The target is the ribonuclease P protein component from an unclassified Treponema.

Target sequence: MSFRFRKCERLKDKKEIQRLFKEGKKCSCEGAKLFFQGNHLSHNRVVFTCARNYGNAVQRNYSRRLSREAYRLMKHQLFSGYDIVVLIYPGKDEFQERLKQLQVLFKKAGLLRRTE

Starting nanobody, numbered sequentially along the chain: EVQLVESGGGLVQAGGSLRLSCAASGFTGEILVTTWYRQAPGKEREWVAAINNFGNIEYADSVKGRFTISRDNSKNTVYLQMNSLKPEDTAVYYCNVLYRAGPDPVDDYWGQGTQVTVSS

Here is the predicted structure of the unmutated complex.
């Protein structure tokens, strides 16, 4: 069975996304950036985006899907109540590397509650 | 020099209460997350509860409703109030902070631990 983001866990509104880029807190790692801000919800909302010139549409769609898959594996380790944009820069689209990038970003942001 | 000092452990009867403290000193930068872990003899270290610098709190399922994490910023101290203690809660309790001293890097710091023993 394939698991997807629930609709309520997706950040979709362009105005909200632009607000995060402009006003959100930031952190970065090799190949990715994180923008985030508290929301007033009991859950996180996240969107995965690719940087300009990431590649063609097929590569960009694959990268976003890979990122959502990695997120589903680790999202239970996060504090709740944040709107989140993840910006992925050109690089290798490998699951283990993407998972590591997300873990590093969320750790630097103080959003990873450390289950280990 | 940064230091974490746990205190408040001890021997208590089942059903009793203890309050653990994690006092932080020498942290001039930003403490991002403070986390309580515990480790019983012969077992892996277990995540218990965490509070971040925004005030968000999470608990392990095994302690929800019994343990309460809180922070006193004036004392730079995080507390773990442990109520309705069970023998299964017997462990060394460790405080961990995720700390950013400057723009990079972010590092973990551990206290020495405090023993909690719950008698049946």
């Amino acid at each position: 069975m394939s698991f997807r983001f629930r609709k309520c866990e997706r950040l979709k509104d362009k105005k909200e996304i632009q607000r995060l880029f402009k006003e959100g807190k930031k952190c970065s790692c090799e190949g990715a950036k994180l923008f985030f801000q508290g929301n007033h919800l009991s859950h996180n909302r996240v969107v995965f985006t690719c940087a300009r010139n990431y590649g063609n549409a097929v590569q960009r769609n694959y990268s976003r899907r890979l990122s959502r898959e990695a997120y589903r594996l680790m999202k239970h380790q996060l504090f709740s109540g944040y709107d989140i944009v993840v910006l992925i820069y050109p690089g290798k689209d490998e699951f283990q590397e993407r998972l590591k990038q997300l873990q590093v970003l969320f750790k630097k942001a103080g959003l990873l509650r450390r289950t280990e | 020099e940064v230091q974490l000092v746990e205190s408040g452990g001890g021997l208590v009867q089942a059903g009793g209460s203890l309050r653990l403290s994690c006092a932080a000193s020498g942290f001039t930068g930003e403490i991002l997350v403070t986390t309580w872990y515990r480790q019983a003899p012969g077992k892996e270290r277990e995540w218990v509860a965490a509070i971040n610098n925004f005030g968000n709190i999470e608990y392990a399922d095994s302690v929800k409703g019994r343990f309460t994490i809180s922070r006193d910023n004036s004392k730079n101290t995080v507390y773990l109030q442990m109520n309705s203690l069970k023998p299964e809660d017997t462990a060394v309790y460790y405080c961990n902070v995720l700390y950013r001293a400057g723009p990079d890097p972010v590092d973990d710091y551990w206290g020495q631990g405090t023993q909690v023993t719950v008698s049946s």

All structures and binding outcomes here are computed predictions, untested by experiment.

## Step 1

Q: Binder Asn53 in CDR2 has no steady contact, while Val106 in CDR3 rests against target Lys108. Is predicted binding worse or better with N53R and V106T?

A: Better. Arg53 grazes target Lys25, Phe36 and Ala109, and Thr106 still meets Lys108, although binder Asp104 loses its salt bridge there. These contacts do not clearly explain the gain. This variant becomes the parent, the best design so far.

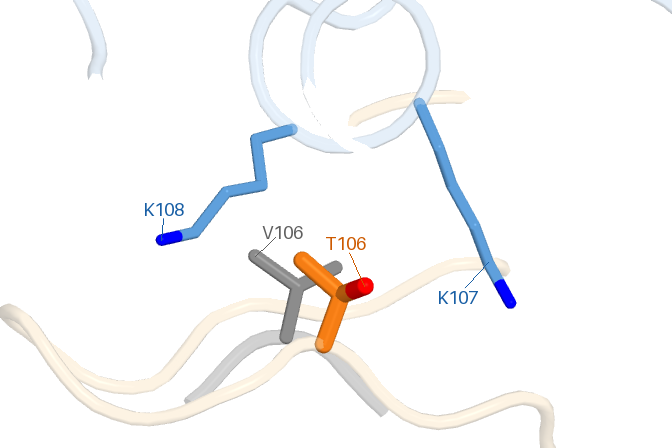
V106T beside target Lys107 and Lys108, with the old side chain gray, the new one orange and target residues blue. Throughout, dashed lines are the polar contacts of just the one model drawn; the text counts only contacts that most of the models share.

## Step 2

Q: In CDR2, Asn52 and Asn56 both touch target Phe79 and hydrogen-bond to the Gly110 backbone and Tyr82, respectively. Is the N52Q, N56D variant predicted to hold on more tightly?

A: Seemingly not; its grip loosens greatly, and no reliable bound structure emerges. Extra length at 52 or charge at 56 may disrupt those bonds.

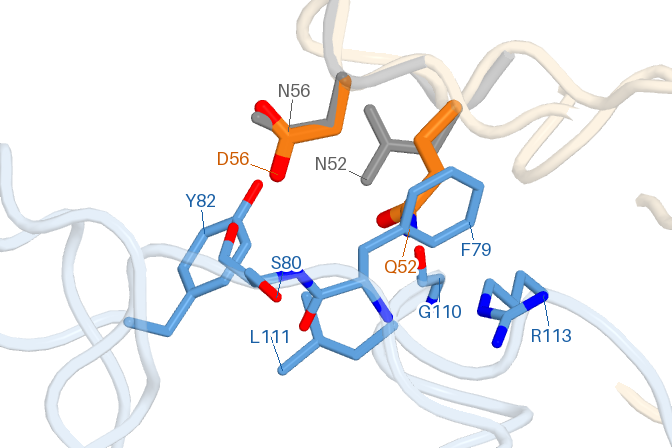
N52Q and N56D overlaid on the parent's pose, near target Phe79, Tyr82 and Gly110.

## Step 3

Q: N52Y and N56M replace the same asparagines beside target Phe79. Plainly, does this help or harm predicted binding?

A: It harms it badly, leaving the binder's placement uncertain. These larger side chains may not fit where the short amides form hydrogen bonds.

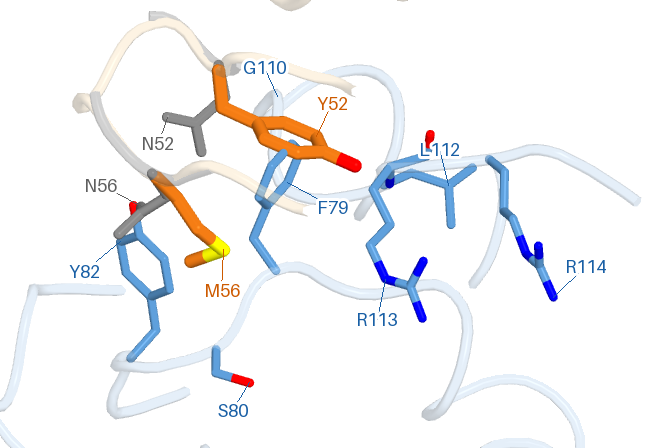
N52Y and N56M overlaid on the parent's pose, near target Phe79, Tyr82 and Gly110.

## Step 4

Q: Binder Arg53 brushes target Lys25, Phe36 and Ala109, and Asn56 bonds to Tyr82. Does predicted binding survive R53N and N56R intact?

A: Yes, essentially intact, and the parent stays. Asn53 has no steady contact, and Arg56 lies against target Phe79 and Tyr82 without the hydrogen bond. At target Lys108, the returning Asp104 salt bridge may offset lost packing from binder Leu32.

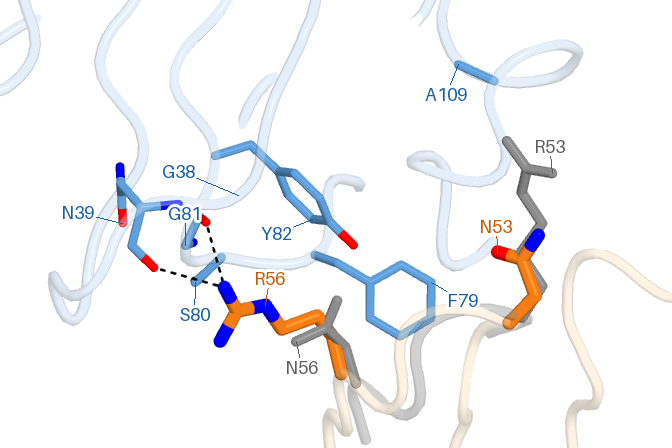
N56R and R53N with target Phe79, Tyr82 and Ala109.

## Step 5

Q: Next to the lightly engaged Arg53, binder Phe54 nestles against target Lys25, Phe36, Tyr82 and Leu111. Say we introduce R53N and F54L: predicted gain, loss or no real change?

A: Loss, with no dependable pose. Since R53N is tolerated in step 4, losing the aromatic ring is the likelier cause.

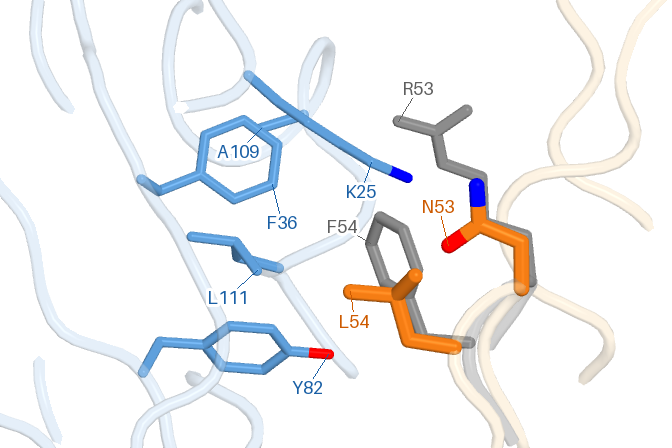
F54L and R53N with target Lys25, Phe36 and Tyr82.

## Step 6

Q: In CDR3, Leu98 packs against target Lys107, which binder Asp108 only skims. Is tighter or looser binding expected after L98F and D108V?

A: Far looser. The variant cannot be placed with confidence, so contacts cannot show which replacement is responsible.

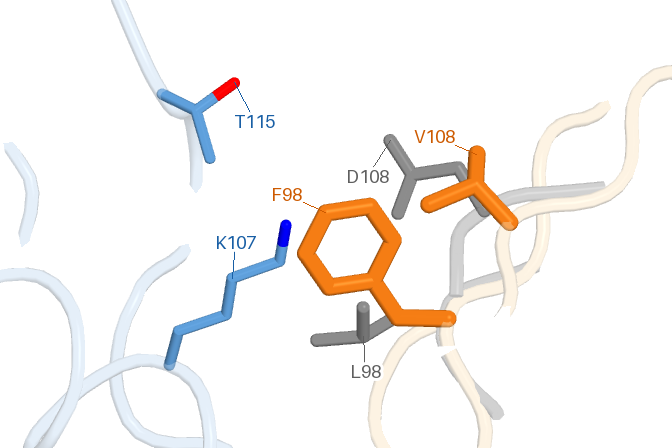
L98F and D108V overlaid on the parent's pose, near target Lys107 and Thr115.

## Step 7

Q: Binder Phe54 sits on the target patch around Phe36, and Leu98 on Lys107. Is predicted binding worse or better with F54Y and L98Y?

A: Better, and both carry forward. Tyr54 keeps most of the ring's packing and hydrogen-bonds to the target's Ala109 backbone. Tyr98 extends to target Arg113 and Arg114, while framework Tyr37 takes over from Trp47 at Arg114. Either new tyrosine could contribute by combining a broad ring with a polar tip.

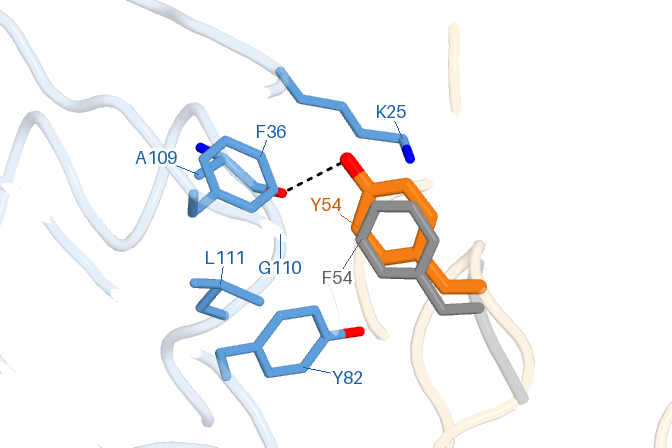
F54Y with target Lys25, Phe36 and Ala109.

## Step 8

Q: Binder Asn52 bonds to target Gly110, while Glu58 in CDR2 touches target Phe79 and Arg113 and bonds to Ser80. Is the N52D, E58T variant predicted to grip more tightly?

A: Seemingly not; it loosens sharply, without a trustworthy pose. Aspartate lacks asparagine's hydrogen-bond donor, and threonine may be too short to reach Ser80.

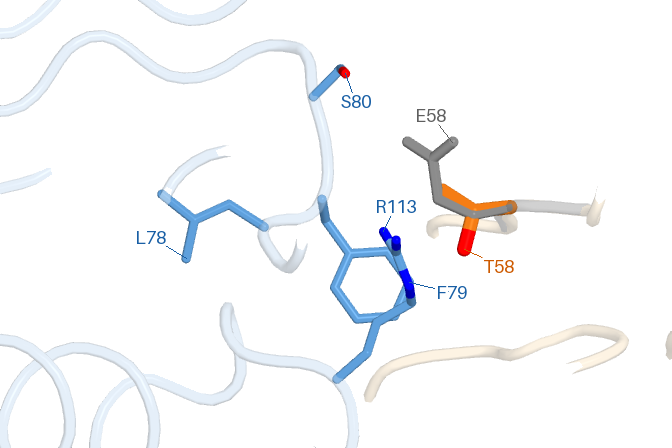
E58T overlaid on the parent's pose, near target Phe79, Ser80 and Arg113.

## Step 9

Q: E58K alone reverses the charge of the binder residue lying between target Ser80 and Arg113. Does it help or harm predicted binding?

A: It harms it. Lys58 keeps the packing but loses the Ser80 hydrogen bonds, and its positive charge probably repels Arg113.

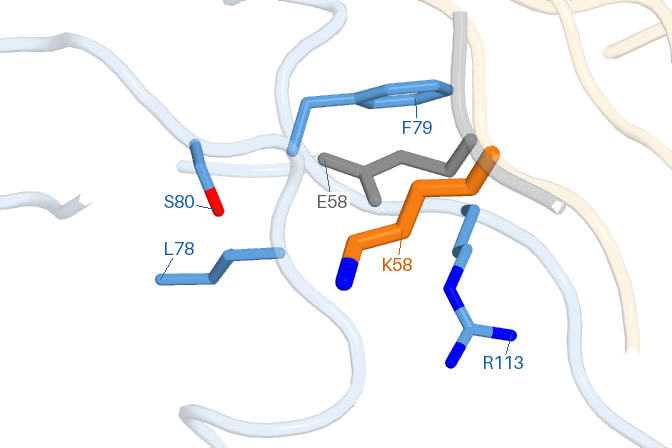
E58K with target Phe79, Ser80 and Arg113.

## Step 10

Q: Leu32 in CDR1 leans on target Lys108, and binder Tyr98 spans Lys107, Arg113 and Arg114. Does modelled binding survive L32Q and Y98D intact?

A: No, it weakens. Gln32 only skims the target, and Asp98 forms a salt bridge with Lys107 that apparently cannot repay the lost packing.

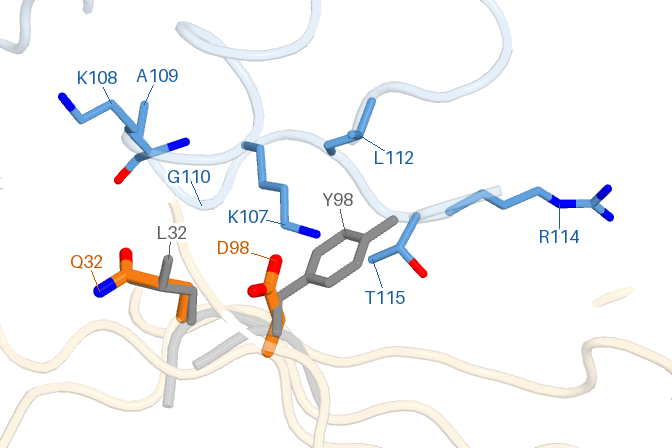
Y98D and L32Q with target Lys107, Lys108 and Arg114.

## Step 11

Q: Val33 in CDR1 fits against target Phe79, Gly110 and Arg113, and binder Thr106 against Lys107. With V33L and T106V, is the prediction gain, loss or no real change?

A: A large loss, with no convincing bound arrangement. The starting design accommodates Val106, so crowding by the longer Leu33 is the main suspect.

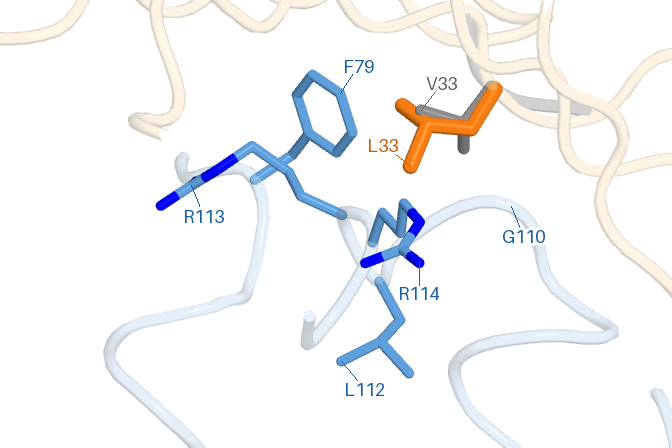
V33L overlaid on the parent's pose, near target Phe79, Gly110 and Arg113.

## Step 12

Q: Binder Thr106 touches target Lys107. Is predicted binding tighter or looser after T106E?

A: Neither, really, so threonine stays. Glu106 makes a backbone hydrogen bond with Lys107 but no salt bridge, suggesting that its charge adds little.

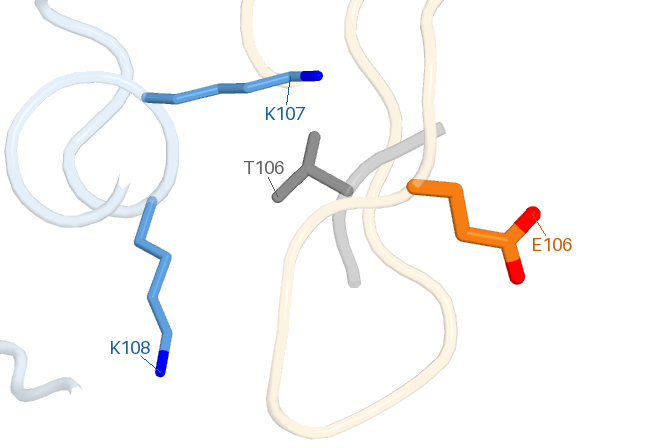
T106E with target Lys107 and Lys108.

## Step 13

Q: Ile57 in CDR2 just reaches target Phe79. Is the I57V variant expected to hold on more tightly?

A: Seemingly not; its grip stays similar, and the parent is kept. Val57 is equally peripheral, so the missing methyl group probably matters little.

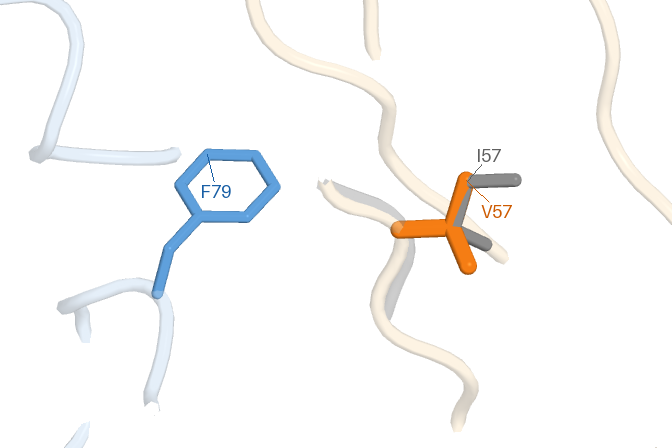
I57V beside target Phe79.

## Step 14

Q: Binder Glu58 bonds to target Ser80, and Arg100 in CDR3 to the target's Lys108 backbone. Do E58Q and R100S help or harm predicted binding?

A: Neither, really, and they are dropped. Gln58 hydrogen-bonds to target Arg113 and the Leu78 backbone. This may compensate as Ser100 disengages and binder Asp104 loses its salt bridge.

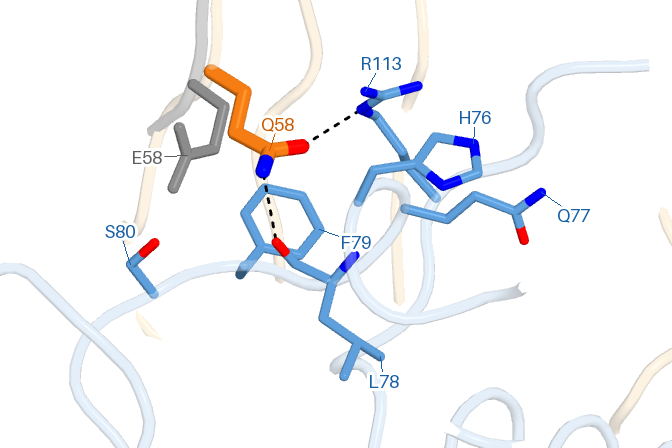
E58Q with target Leu78, Phe79 and Arg113.

## Step 15

Q: Binder Asn56 lies against target Phe79 and Tyr82, hydrogen-bonding to the latter. Does N56S help or harm predicted binding?

A: It helps, and joins the parent. Ser56 preserves those contacts, and binder Asn52 gains a hydrogen bond to Tyr82. The smaller side chain may let this polar cluster settle more comfortably.

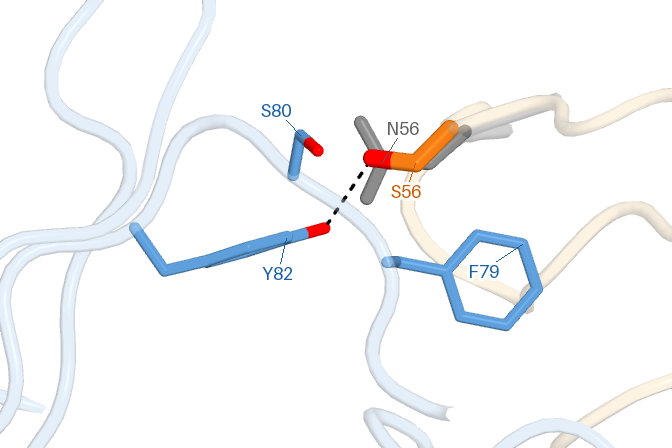
N56S with target Phe79, Ser80 and Tyr82.

## Step 16

Q: Binder Tyr54 and Glu58 bond to the target backbone at Ala109 and Ser80, respectively. Does predicted binding survive Y54L and E58I intact?

A: No, it weakens. Leu54 and Ile58 retain the packing partners, but their nonpolar side chains cannot make those hydrogen bonds, which likely explains the decline.

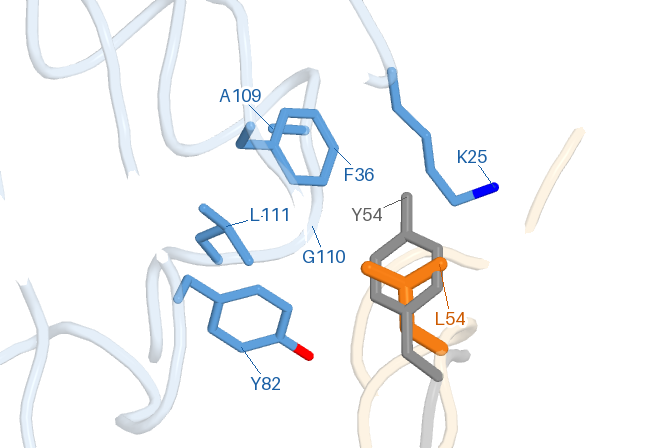
Y54L with target Phe36, Tyr82 and Ala109.

## Step 17

Q: Binder Arg100 bonds to the target's Lys108 backbone. Say we introduce R100K: predicted gain, loss or no real change?

A: No real change, so arginine stays. Lys100 finds no lasting contact, while binder Tyr98 gains a bond to the target's Arg114 backbone. As in step 14, Arg100 seems dispensable.

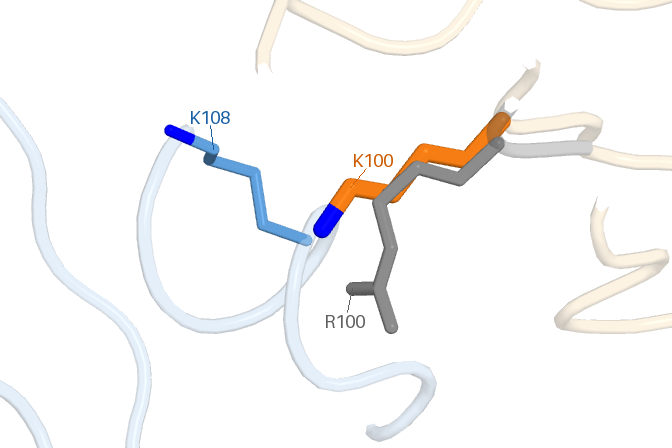
R100K beside target Lys108.

## Step 18

Q: Binder Tyr98 covers target Lys107, Arg113 and Arg114, while Thr106 now lacks a steady partner. Is predicted binding tighter or looser after Y98W and T106I?

A: Neither, really, and the parent stands. Trp98 adds target Leu112, and Ile106 meets Lys107 and Lys108. Contacts lost by binder Leu32, Tyr37 and Ala50 may cancel these gains.

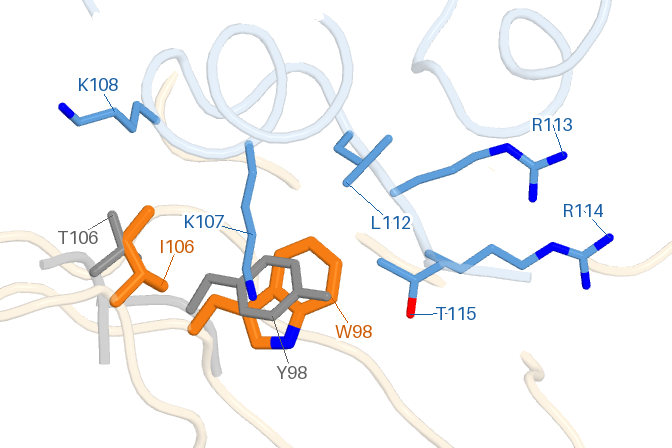
Y98W and T106I with target Lys107, Lys108 and Leu112.

## Step 19

Q: Binder Ser56 touches target Phe79 and bonds to Tyr82, and binder Asp104 pairs with Lys108. Is predicted binding worse or better with S56W and D104L?

A: Far worse. Trp56 keeps only its packing against Tyr82, Leu104 loses the salt bridge, and framework Tyr37 lets go of target Arg114 and Thr115. Losing that bridge is tolerated in steps 1 and 14, so the bulky, rigid tryptophan is the likelier cause.

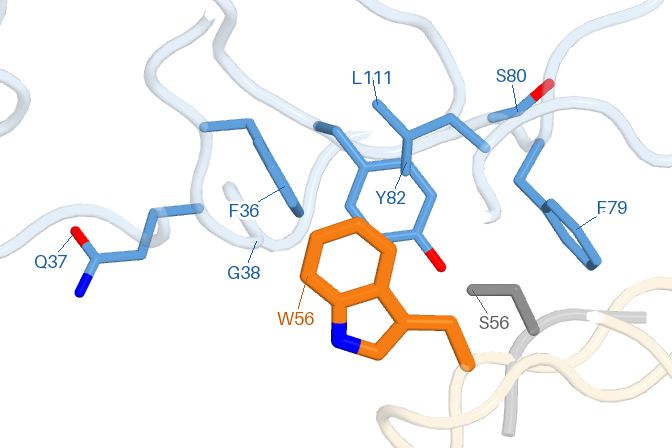
S56W with target Phe36, Phe79 and Tyr82.

## What the predictions favor

The best design comes from step 15 and carries N53R, F54Y, N56S, L98Y and V106T. Its predicted binding is far better than the starting design's, with moderate confidence in the modelled interface.

Final sequence: EVQLVESGGGLVQAGGSLRLSCAASGFTGEILVTTWYRQAPGKEREWVAAINRYGSIEYADSVKGRFTISRDNSKNTVYLQMNSLKPEDTAVYYCNVYYRAGPDPTDDYWGQGTQVTVSS

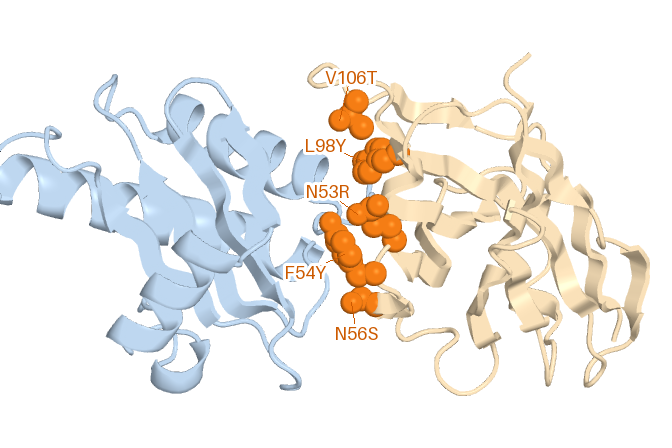
The final complex, with the target pale blue, the binder pale orange and side chains that differ from the start as orange spheres.

CDR2 carries much of the modelled interface, around target Phe36, Phe79 and Tyr82. Here the predictions favor packing combined with hydrogen bonds: asparagine at binder position 52, tyrosine at 54, a small polar serine at 56, and glutamate or perhaps glutamine at 58, supported by a compact Val33 from CDR1. They also favor tyrosine or tryptophan at 98, lying across target Lys107, Arg113 and Arg114, with framework Tyr37 bonding to the nearby target backbone.

Binder positions 57, 100 and 106 appear more forgiving. The predictions argue against lysine at 58 and, less certainly because the replacements come in pairs, against replacing Asn52, enlarging Val33, putting tryptophan at 56, or removing the ring at 54 or 98.